A phenylalanine, its aromatic ring carried on a helix, marks the binding site on this target, a phage gp6-like head-tail connector protein from Aquitalea. The binder is a helical miniprotein of 92 residues. All structures here are generated by a model, and every effect on binding is a prediction from scoring them, not a measurement.

Target sequence: MAAILMLDEIKQQCRIEPDQTEEDDLLQQMEAAAVRACEDKIGGPLLHTPRQLVLSRWPLQGFLLLPTPNAFQVDRVEILQQGVMQEWTSWSARAEPESNALYLYCRQAWPLVDQDSDAIRIRYQAGLAASGEGVPEAVRQWLRFRVATYYQYREQFVSGNVANLGTALVDSLLHAYQFQEVVL

Starting binder: HHSRLALARELADKEFEEYIRELKEENPEDYEILLDMVERAENGEKPGPPSEKEVEIAIKLAELIPKAPSAFLKVLEEMLEDVEKRKRRRRR

Backbone model:
Amino acid sequence: MAAILMLDEIKQQCRIEPDQTEEDDLLQQMEAAAVRACEDKIGGPLLHTPRQLVLSRWPLQGFLLLPTPNAFQVDRVEILQQGVMQEWTSWSARAEPESNALYLYCRQAWPLVDQDSDAIRIRYQAGLAASGEGVPEAVRQWLRFRVATYYQYREQFVSGNVANLGTALVDSLLHAYQFQEVVL
Amino acid sequence: HHSRLALARELADKEFEEYIRELKEENPEDYEILLDMVERAENGEKPGPPSEKEVEIAIKLAELIPKAPSAFLKVLEEMLEDVEKRKRRRRR
């Protein structure tokens, strides 16, 4: 997995001299942990990542929410018919920027599929950026916060309530990249 | 005769305390936004859509908190007291 934060910007945040390298592996491990935590809070990948959704049946309505926030492209839809997986092309996809959602629509009707747990395969792309430099600045700031917190508190006792409140105060930086509820 | 680490922590503590003082004295509307953030966090509420100002405050806190843990604890206690004072005024 490619790093999102460069070591020099991590060292700047943590006040480590650039030529001090003895903790480089530790900092990279903390960066990887921060990225995982960020992806868990957002519910999806930070870097463009191919995803696959497998379904046994279509929804009753004429649209399907892809389950990953910041999905942005459907690559291919395949369906099982008469024992053969076939590409199906009578679909469209539409992003809903207000909720960070991507919806798949049938242009006419959902096609019939065989009874199988894997009757439908949808391959799509999700993520915020193609490279670490392209990750939105608010998310990059959250990551720097998290790495610096791991680094500064690695041996200190901190009250769980204080730590939780500190984290909660900066989590608003991630709000724009999570699924949003639509209020009507 | 402070170590480099102790001096850096003193400077970071001063920077954090000065930021909070500036909000209280020069930008009291922004300080009210910060108190809203603290109250929401204390109640365990997920953040709703943040304003542009809330994002600016969150960026600054993300920079300052890891460098200044002692100042953060002190300032957090003060902010929690201010949240409680606001709640009492609302009950009147």
């Amino acid at each position: 997995m490619a790093a999102i934060l460069m070591l020099d910007e991590i060292k700047q945040q943590c006040r480590i001299e650039p030529d001090q390298t003895e903790e480089d592996d530790l900092l990279q491990q903390m960066e990887a942990a921060a990225v995982r935590a960020c992806e868990d809070k957002i519910g999806g990948p930070l870097l463009h990542t191919p995803r696959q959704l497998v379904l046994s049946r279509w929804p009753l309505q004429g649209f399907l929410l892809l389950p990953t926030p910041n999905a942005f492209q459907v690559d291919r839809v395949e369906i099982l018919q008469q024992g053969v997986m076939q590409e199906w092309t009578s679909w469209s996809a539409r992003a809903e920027p207000e909720s960070n959602a991507l919806y798949l629509y049938c242009r006419q009707a959902w096609p019939l599929v065989d009874q199988d747990s894997d009757a439908i395969r949808i391959r799509y792309q999700a993520g915020l950026a193609a490279s670490g430099e392209g990750v939105p600045e608010a998310v990059r700031q959250w990551l720097r916060f998290r790495v610096a917190t791991y680094y500064q508190y690695r041996e200190q006792f901190v009250s769980g309530n204080v730590a939780n409140l500190g984290t909660a105060l900066v989590d608003s930086l991630l709000h724009a990249y999570q699924f949003q509820e639509v209020v009507l | 005769h402070h170590s480099r680490l102790a001096l850096a922590r003193e400077l970071a503590d001063k920077e954090f305390e000065e930021y909070i003082r500036e909000l209280k004295e020069e930008n009291p509307e922004d300080y009210e936004i910060l108190l809203d953030m603290v109250e929401r966090a204390e109640n365990g509420e997920k953040p709703g859509p943040p304003s542009e100002k809330e994002v600016e405050i969150a960026i600054k806190l993300a920079e300052l908190i890891p460098k200044a843990p002692s100042a953060f604890l002190k300032v957090l206690e003060e902010m929690l007291e201010d949240v409680e004072k606001r709640k009492r005024r609302r009950r009147r």

The binder's third helix lies across that ring, target Phe145, and reaches target Leu169 and Leu173. Its fourth helix meets target Val162 and Leu165, its first approaches target Arg15, and a loop passes target His175. Each step makes two changes to the parent sequence, the best binder so far.

## Step 1: Positions 55 and 66

With Val55Trp and Pro66Gln, the modelled interface deteriorates sharply. In the third helix, Val55 only grazes target Leu173, while Pro66 rests against target Phe145 and Ala148. The variant cannot be placed reliably, so either the bulky indole or the polar amide could be responsible. Neither is kept.

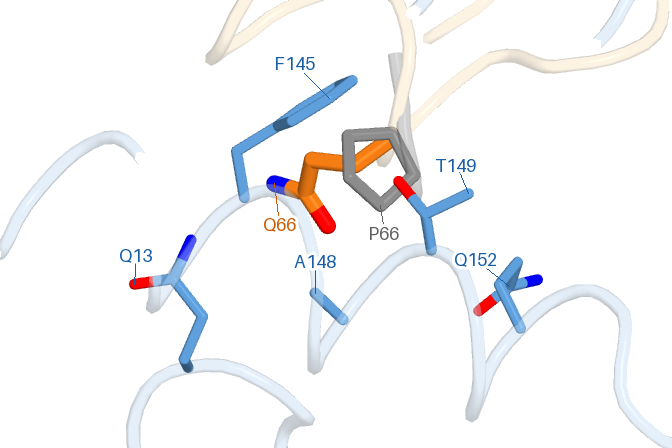
Pro66Gln near target Phe145 and Ala148, with the old side chain gray, the new one orange and target residues blue. Only one of the repeated predictions is pictured each time, with dashes for its possible hydrogen bonds; some don't hold up in repeat predictions, and the text doesn't count them.

## Step 2: Positions 59 and 63

Ile59Met with Glu63Tyr scores far above the parent sequence. Both original third-helix residues hardly reach the target. Flexible, unbranched Met59 now lies along target Glu137, Ala138, Gln141 and Leu173, and Tyr63 makes a backbone hydrogen bond with target Gln13. Fuller coverage probably explains the gain, though the credit cannot be divided. Both changes carry forward.

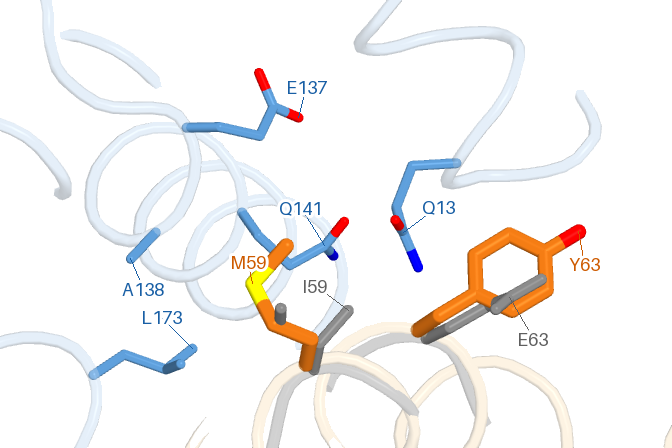
Ile59Met and Glu63Tyr with target Gln13, Glu137, Ala138, Gln141 and Leu173.

## Step 3: Positions 38 and 42

Val38Ile and Glu42Phe, in the second helix, score below the parent sequence. Ile38 and binder Ala41 close in on target Leu169, but Phe42, like the glutamate, only brushes target Leu165. An exposed hydrophobic ring may be the cost. The pair is dropped.

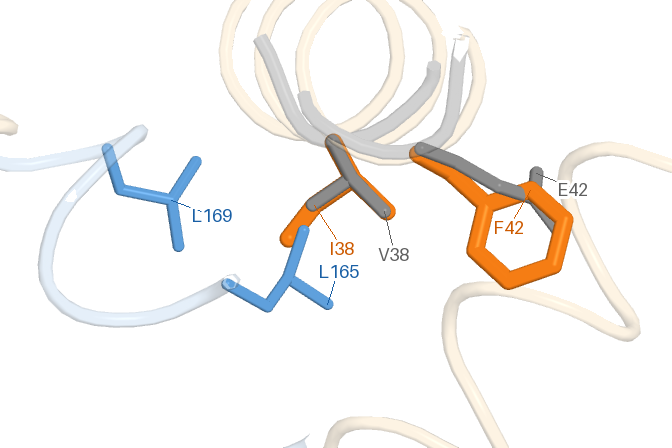
Val38Ile and Glu42Phe beside target Leu165 and Leu169.

## Step 4: Positions 49 and 67

After Pro49Arg and Lys67Leu, the modelled interface improves. Loop residue Arg49 keeps the proline's contact with target His175. In the third helix, Leu67 settles against target Cys14 and Arg15, removing a positive charge from beside that arginine. Plausibly as a result, target Arg15 gains a salt bridge with binder Glu15 and a hydrogen bond with binder Tyr63. This becomes the parent sequence.

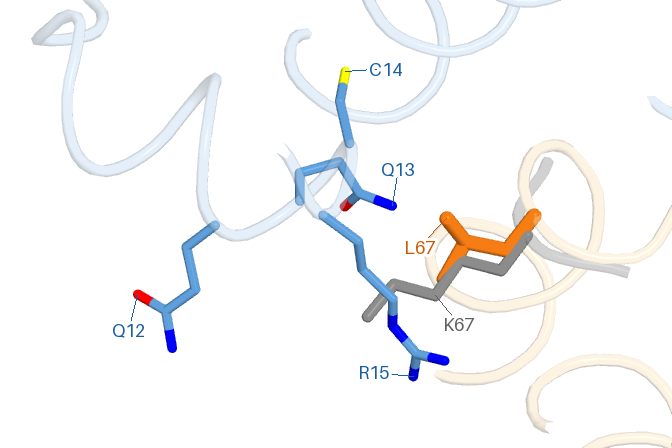
Lys67Leu beside target Cys14 and Arg15.

## Step 5: Positions 54 and 66

Glu54Asp plus Pro66Leu falls far below the parent sequence and is discarded. No dependable binding arrangement emerges. Third-helix Glu54 only skims target Ser172, so disturbing Pro66's fit against target Phe145 and Ala148 seems the likelier cause.

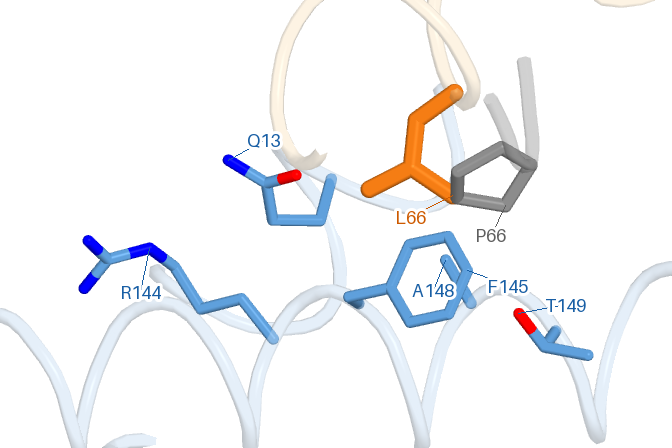
Pro66Leu near target Phe145 and Ala148.

## Step 6: Positions 47 and 73

Pro47Lys and Leu73Glu improve the modelled interface. Position 47 trades contact with target Ser172 for a backbone hydrogen bond to target His175. Further along the loop, Arg49 leaves that histidine for target Ala176 and a backbone hydrogen bond with target Gln180. Fourth-helix Glu73 sits closer to target Val162 than leucine does. Removing a rigid proline may let the loop settle, but either change could contribute. Both join the parent sequence.

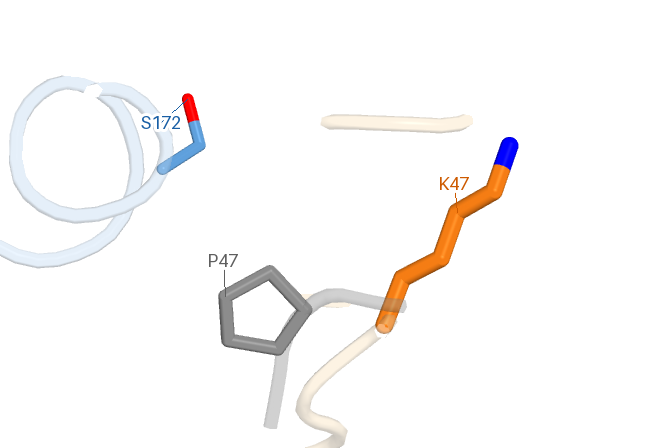
Pro47Lys near target Ser172.

## Step 7: Positions 66 and 73

The modelled interface deteriorates greatly with Pro66Leu and Glu73Gln. Gln73 stays against target Val162, and Leu66 extends beyond the proline's partners to target Thr149 and Gln152. However, binder Glu15 loses its salt bridge and binder Tyr63 its packing against target Gln13. The larger side chain may be displacing nearby contacts. The parent sequence stands.

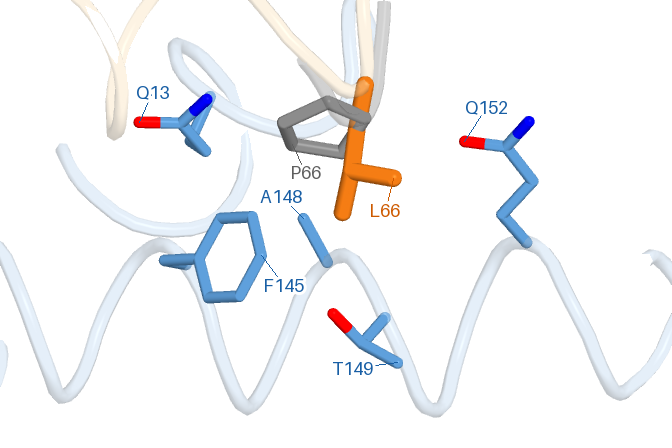
Pro66Leu among target Phe145, Ala148, Thr149 and Gln152.

## Step 8: Positions 8 and 46

Ala8Arg with Lys46Leu scores level with the parent sequence and is not adopted. First-helix Arg8 gains a hydrogen bond to the backbone of target Arg15. Loop position 46 exchanges target His175 and Gln178 for Leu169 and Ser172, while binder Lys47 loses its backbone bond. Gains and losses appear to cancel.

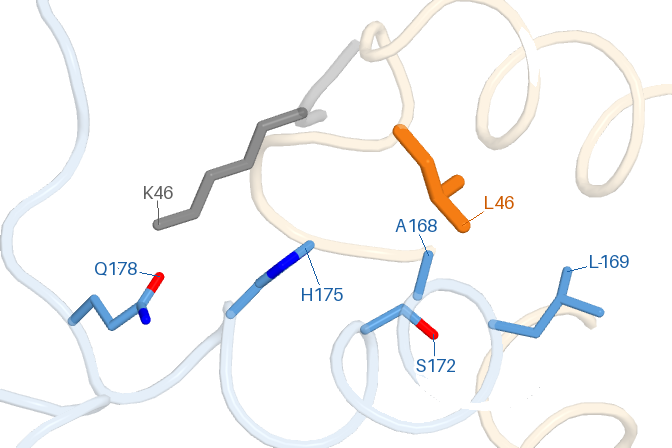
Lys46Leu among target Leu169, Ser172, His175 and Gln178.

## Step 9: Positions 12 and 46

Ala12Arg and Lys46Glu leave the modelled interface about as good as before. Arg12, in the first helix, brings like charge near target Arg15, and Glu46 holds no lasting contact. Both look unfavorable, so the contacts do not explain the tie. Neither is retained.

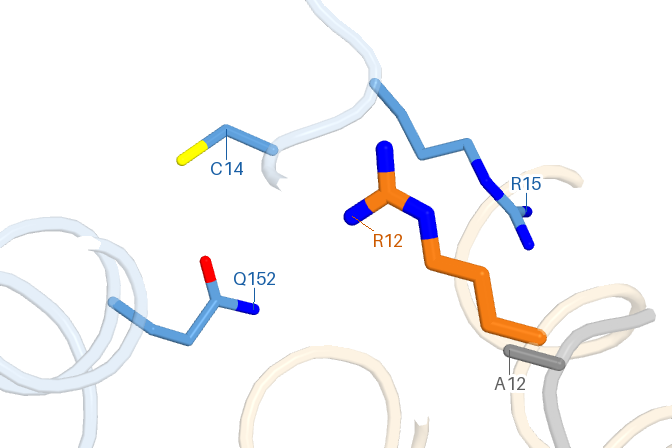
Ala12Arg near target Arg15.

## Step 10: Positions 46 and 49

Lys46Leu paired with Arg49His makes little difference, and the parent sequence remains. Leu46 again turns to target Leu169 and Ser172. His49 lies against target Ala176 and Gln180, without the arginine's hydrogen bonds to target Glu98 and Gln180. The loop seems to have several comparable arrangements.

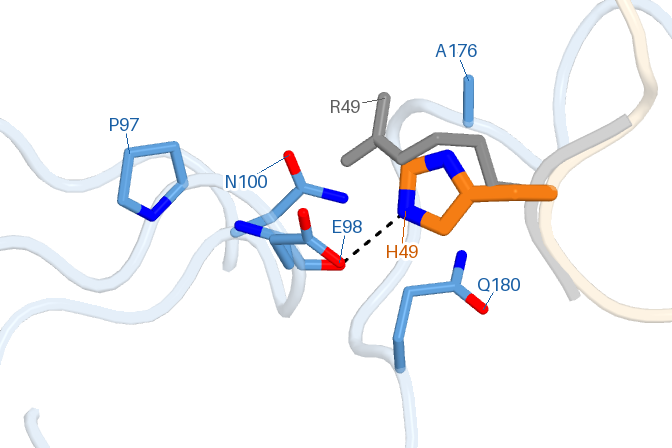
Arg49His near target Glu98, Ala176 and Gln180.

## Step 11: Positions 12 and 66

Ala12Tyr and Pro66Lys score far below the parent sequence. The binder docks differently: Tyr12 meets target Leu53, Leu55, Leu65 and Pro67, while Lys66 has no stable partner. A charged side chain probably suits the nonpolar surface at target Phe145 poorly, although the tyrosine may also drive the move. Both are set aside.

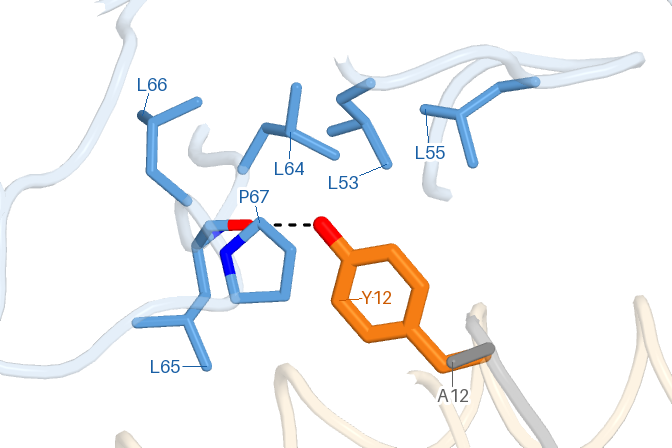
Ala12Tyr near target Leu53, Leu55, Leu65 and Pro67, with the old binder laid onto the new pose.

## Step 12: Positions 58 and 66

Under Ala58Ile and Pro66Ile, the modelled interface deteriorates severely. Third-helix Ile58 still meets target Leu173, and Ile66 still meets target Phe145 and Ala148. Yet binder Leu61 leaves target Leu169, the Glu15 salt bridge breaks, and Tyr63 loosens from target Gln13. Branched side chains may prop the helix away. The pair is rejected.

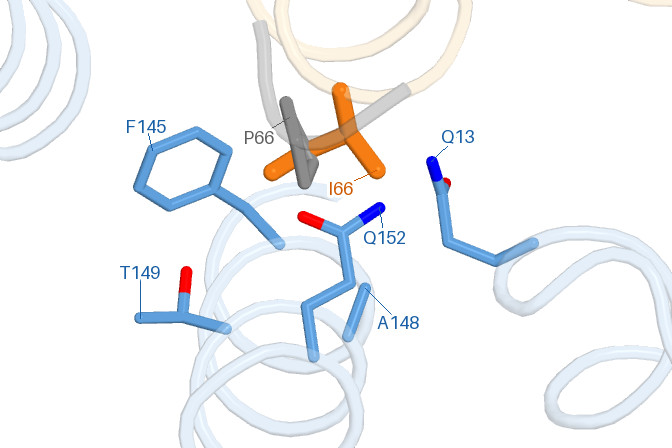
Pro66Ile against target Phe145 and Ala148.

## Step 13: Positions 15 and 48

Glu15Gln with Gly48His roughly matches the parent sequence, which stays. First-helix Gln15 replaces the salt bridge to target Arg15 with a hydrogen bond, so that charge appears dispensable here. In the loop, His48 takes over Lys47's backbone bond to target His175.

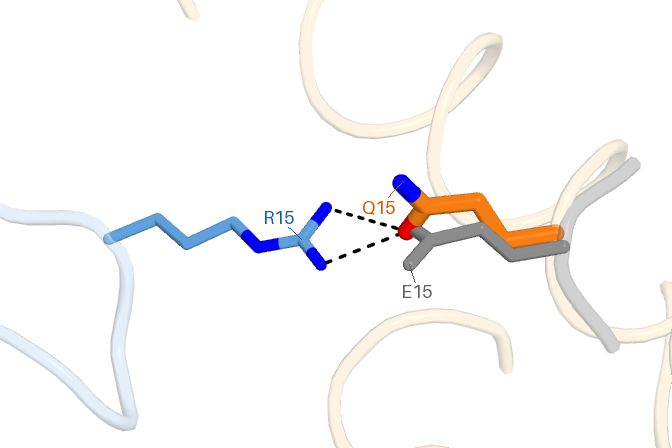
Glu15Gln beside target Arg15.

## Step 14: Positions 9 and 91

Arg9Lys and Arg91Asn have no appreciable effect and are left behind. Position 9, in the first helix, shifts from grazing target Gln152 to grazing target Glu155 and Gln156. Position 91, near the binder's end, has no regular partner either way.

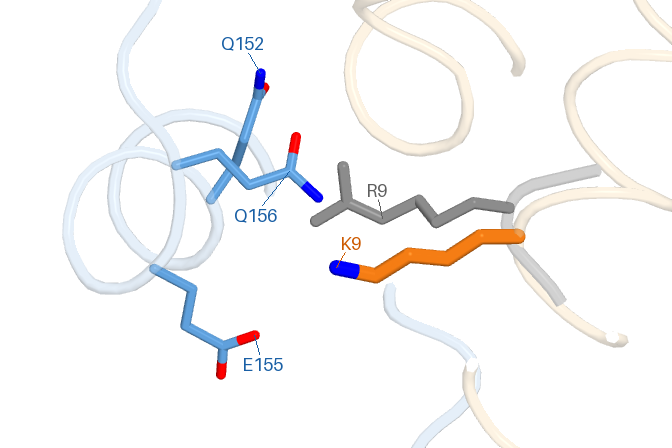
Arg9Lys near target Gln152, Glu155 and Gln156.

## Step 15: Positions 62 and 63

Ala62Leu with Tyr63Glu drops far below the parent sequence. Third-helix Ala62 already fits against target Gln141, Phe145 and Val170; leucine adds target Trp142 and Leu173 but may crowd the space. Glu63 gives up the tyrosine's hold on target Gln13 and Arg15, and the binder's Glu15 salt bridge disappears. Either change could be costly, and neither is kept.

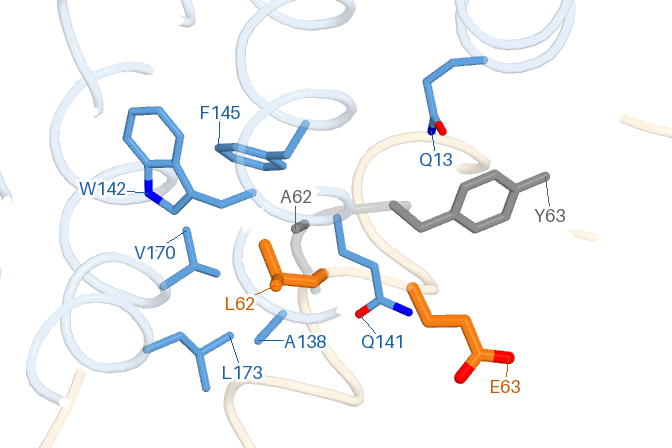
Ala62Leu and Tyr63Glu with target Gln13, Gln141, Trp142 and Phe145.

## Step 16: Positions 9 and 49

With Arg9Lys and Arg49Lys, the modelled interface holds steady. Lys9 stays peripheral, and Lys49 makes only glancing contact with target Ala176 and Gln180, suggesting that the arginine's hydrogen bonds add little. The parent sequence is unchanged.

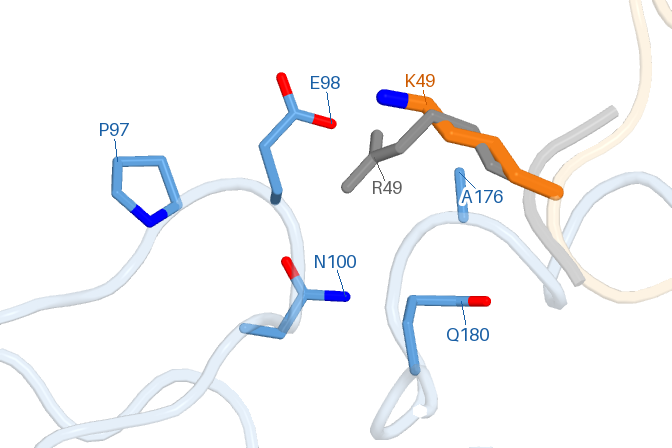
Arg49Lys near target Ala176 and Gln180.

## Step 17: Positions 59 and 66

Met59His and Pro66Leu bring a steep deterioration in the modelled interface. His59 keeps the methionine's partners, though it is more polar. Leu66 again reaches target Thr149 while the salt bridge to target Arg15 breaks, echoing step 7. The binder's loop also leaves target Ala176. The variant is discarded.

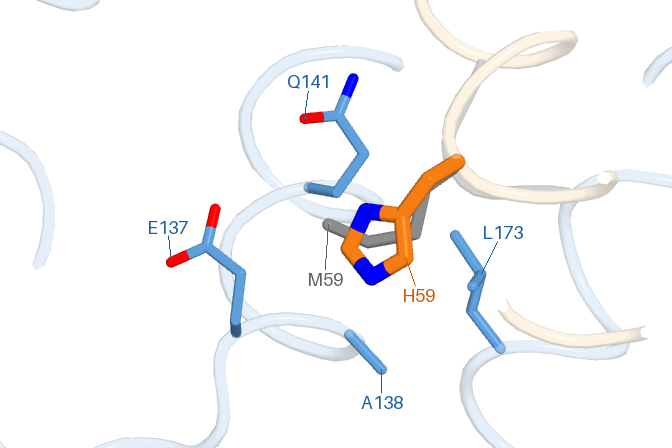
Met59His among target Glu137, Ala138, Gln141 and Leu173.

## Step 18: Positions 9 and 48

Arg9Gln and Gly48Thr score about the same as the parent sequence and are not carried forward. Gln9 loses the arginine's faint contact. Thr48 takes over the backbone bond to target Gln180 from binder Arg49, which now forms a salt bridge with target Glu98, apparently an even trade.

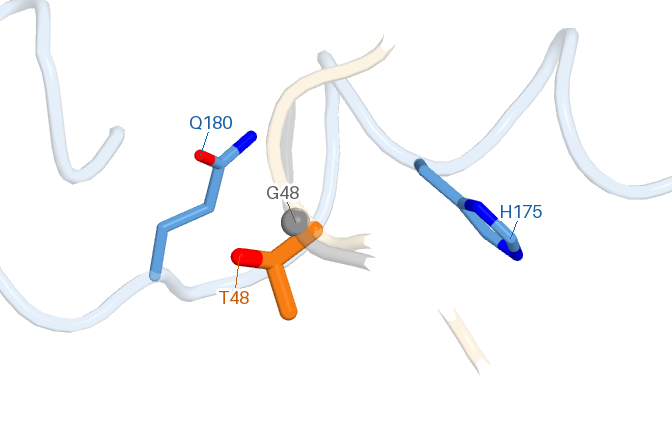
Gly48Thr near target His175 and Gln180.

## What this target wants

The best design comes from step 6. It carries Pro47Lys, Pro49Arg, Ile59Met, Glu63Tyr, Lys67Leu and Leu73Glu, and scores far above the start, with a confidently predicted interface.

Final binder: HHSRLALARELADKEFEEYIRELKEENPEDYEILLDMVERAENGEKKGRPSEKEVEIAMKLAYLIPLAPSAFEKVLEEMLEDVEKRKRRRRR

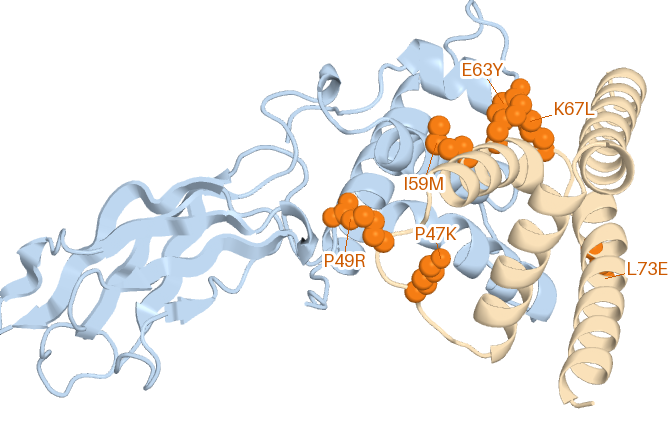
The final complex, target pale blue and binder pale orange, with side chains that differ from the start as orange spheres.

The predictions favor a third helix that sits close over target Phe145 and Leu173, with compact Ala58, Ala62 and Pro66. Every replacement of Pro66 accompanies a large loss, although none is tested alone. Nearby, they favor larger side chains: flexible methionine at 59 along target Ala138 and Gln141, tyrosine at 63 by target Gln13, and uncharged leucine at 67 against target Arg15.

Binder Leu61, Ile65, Phe72 and Leu76, never varied, supply nonpolar cover for target Phe145, Val162, Leu165 and Leu169, with Glu73 alongside. The binder's loop favors backbone hydrogen bonds near target His175 and Gln180 and tolerates varied side chains at 46, 48 and 49.

The predictions argue against added bulk at 58, 62 or 66, a positive charge at 67, and hydrophobic rings that find little to cover.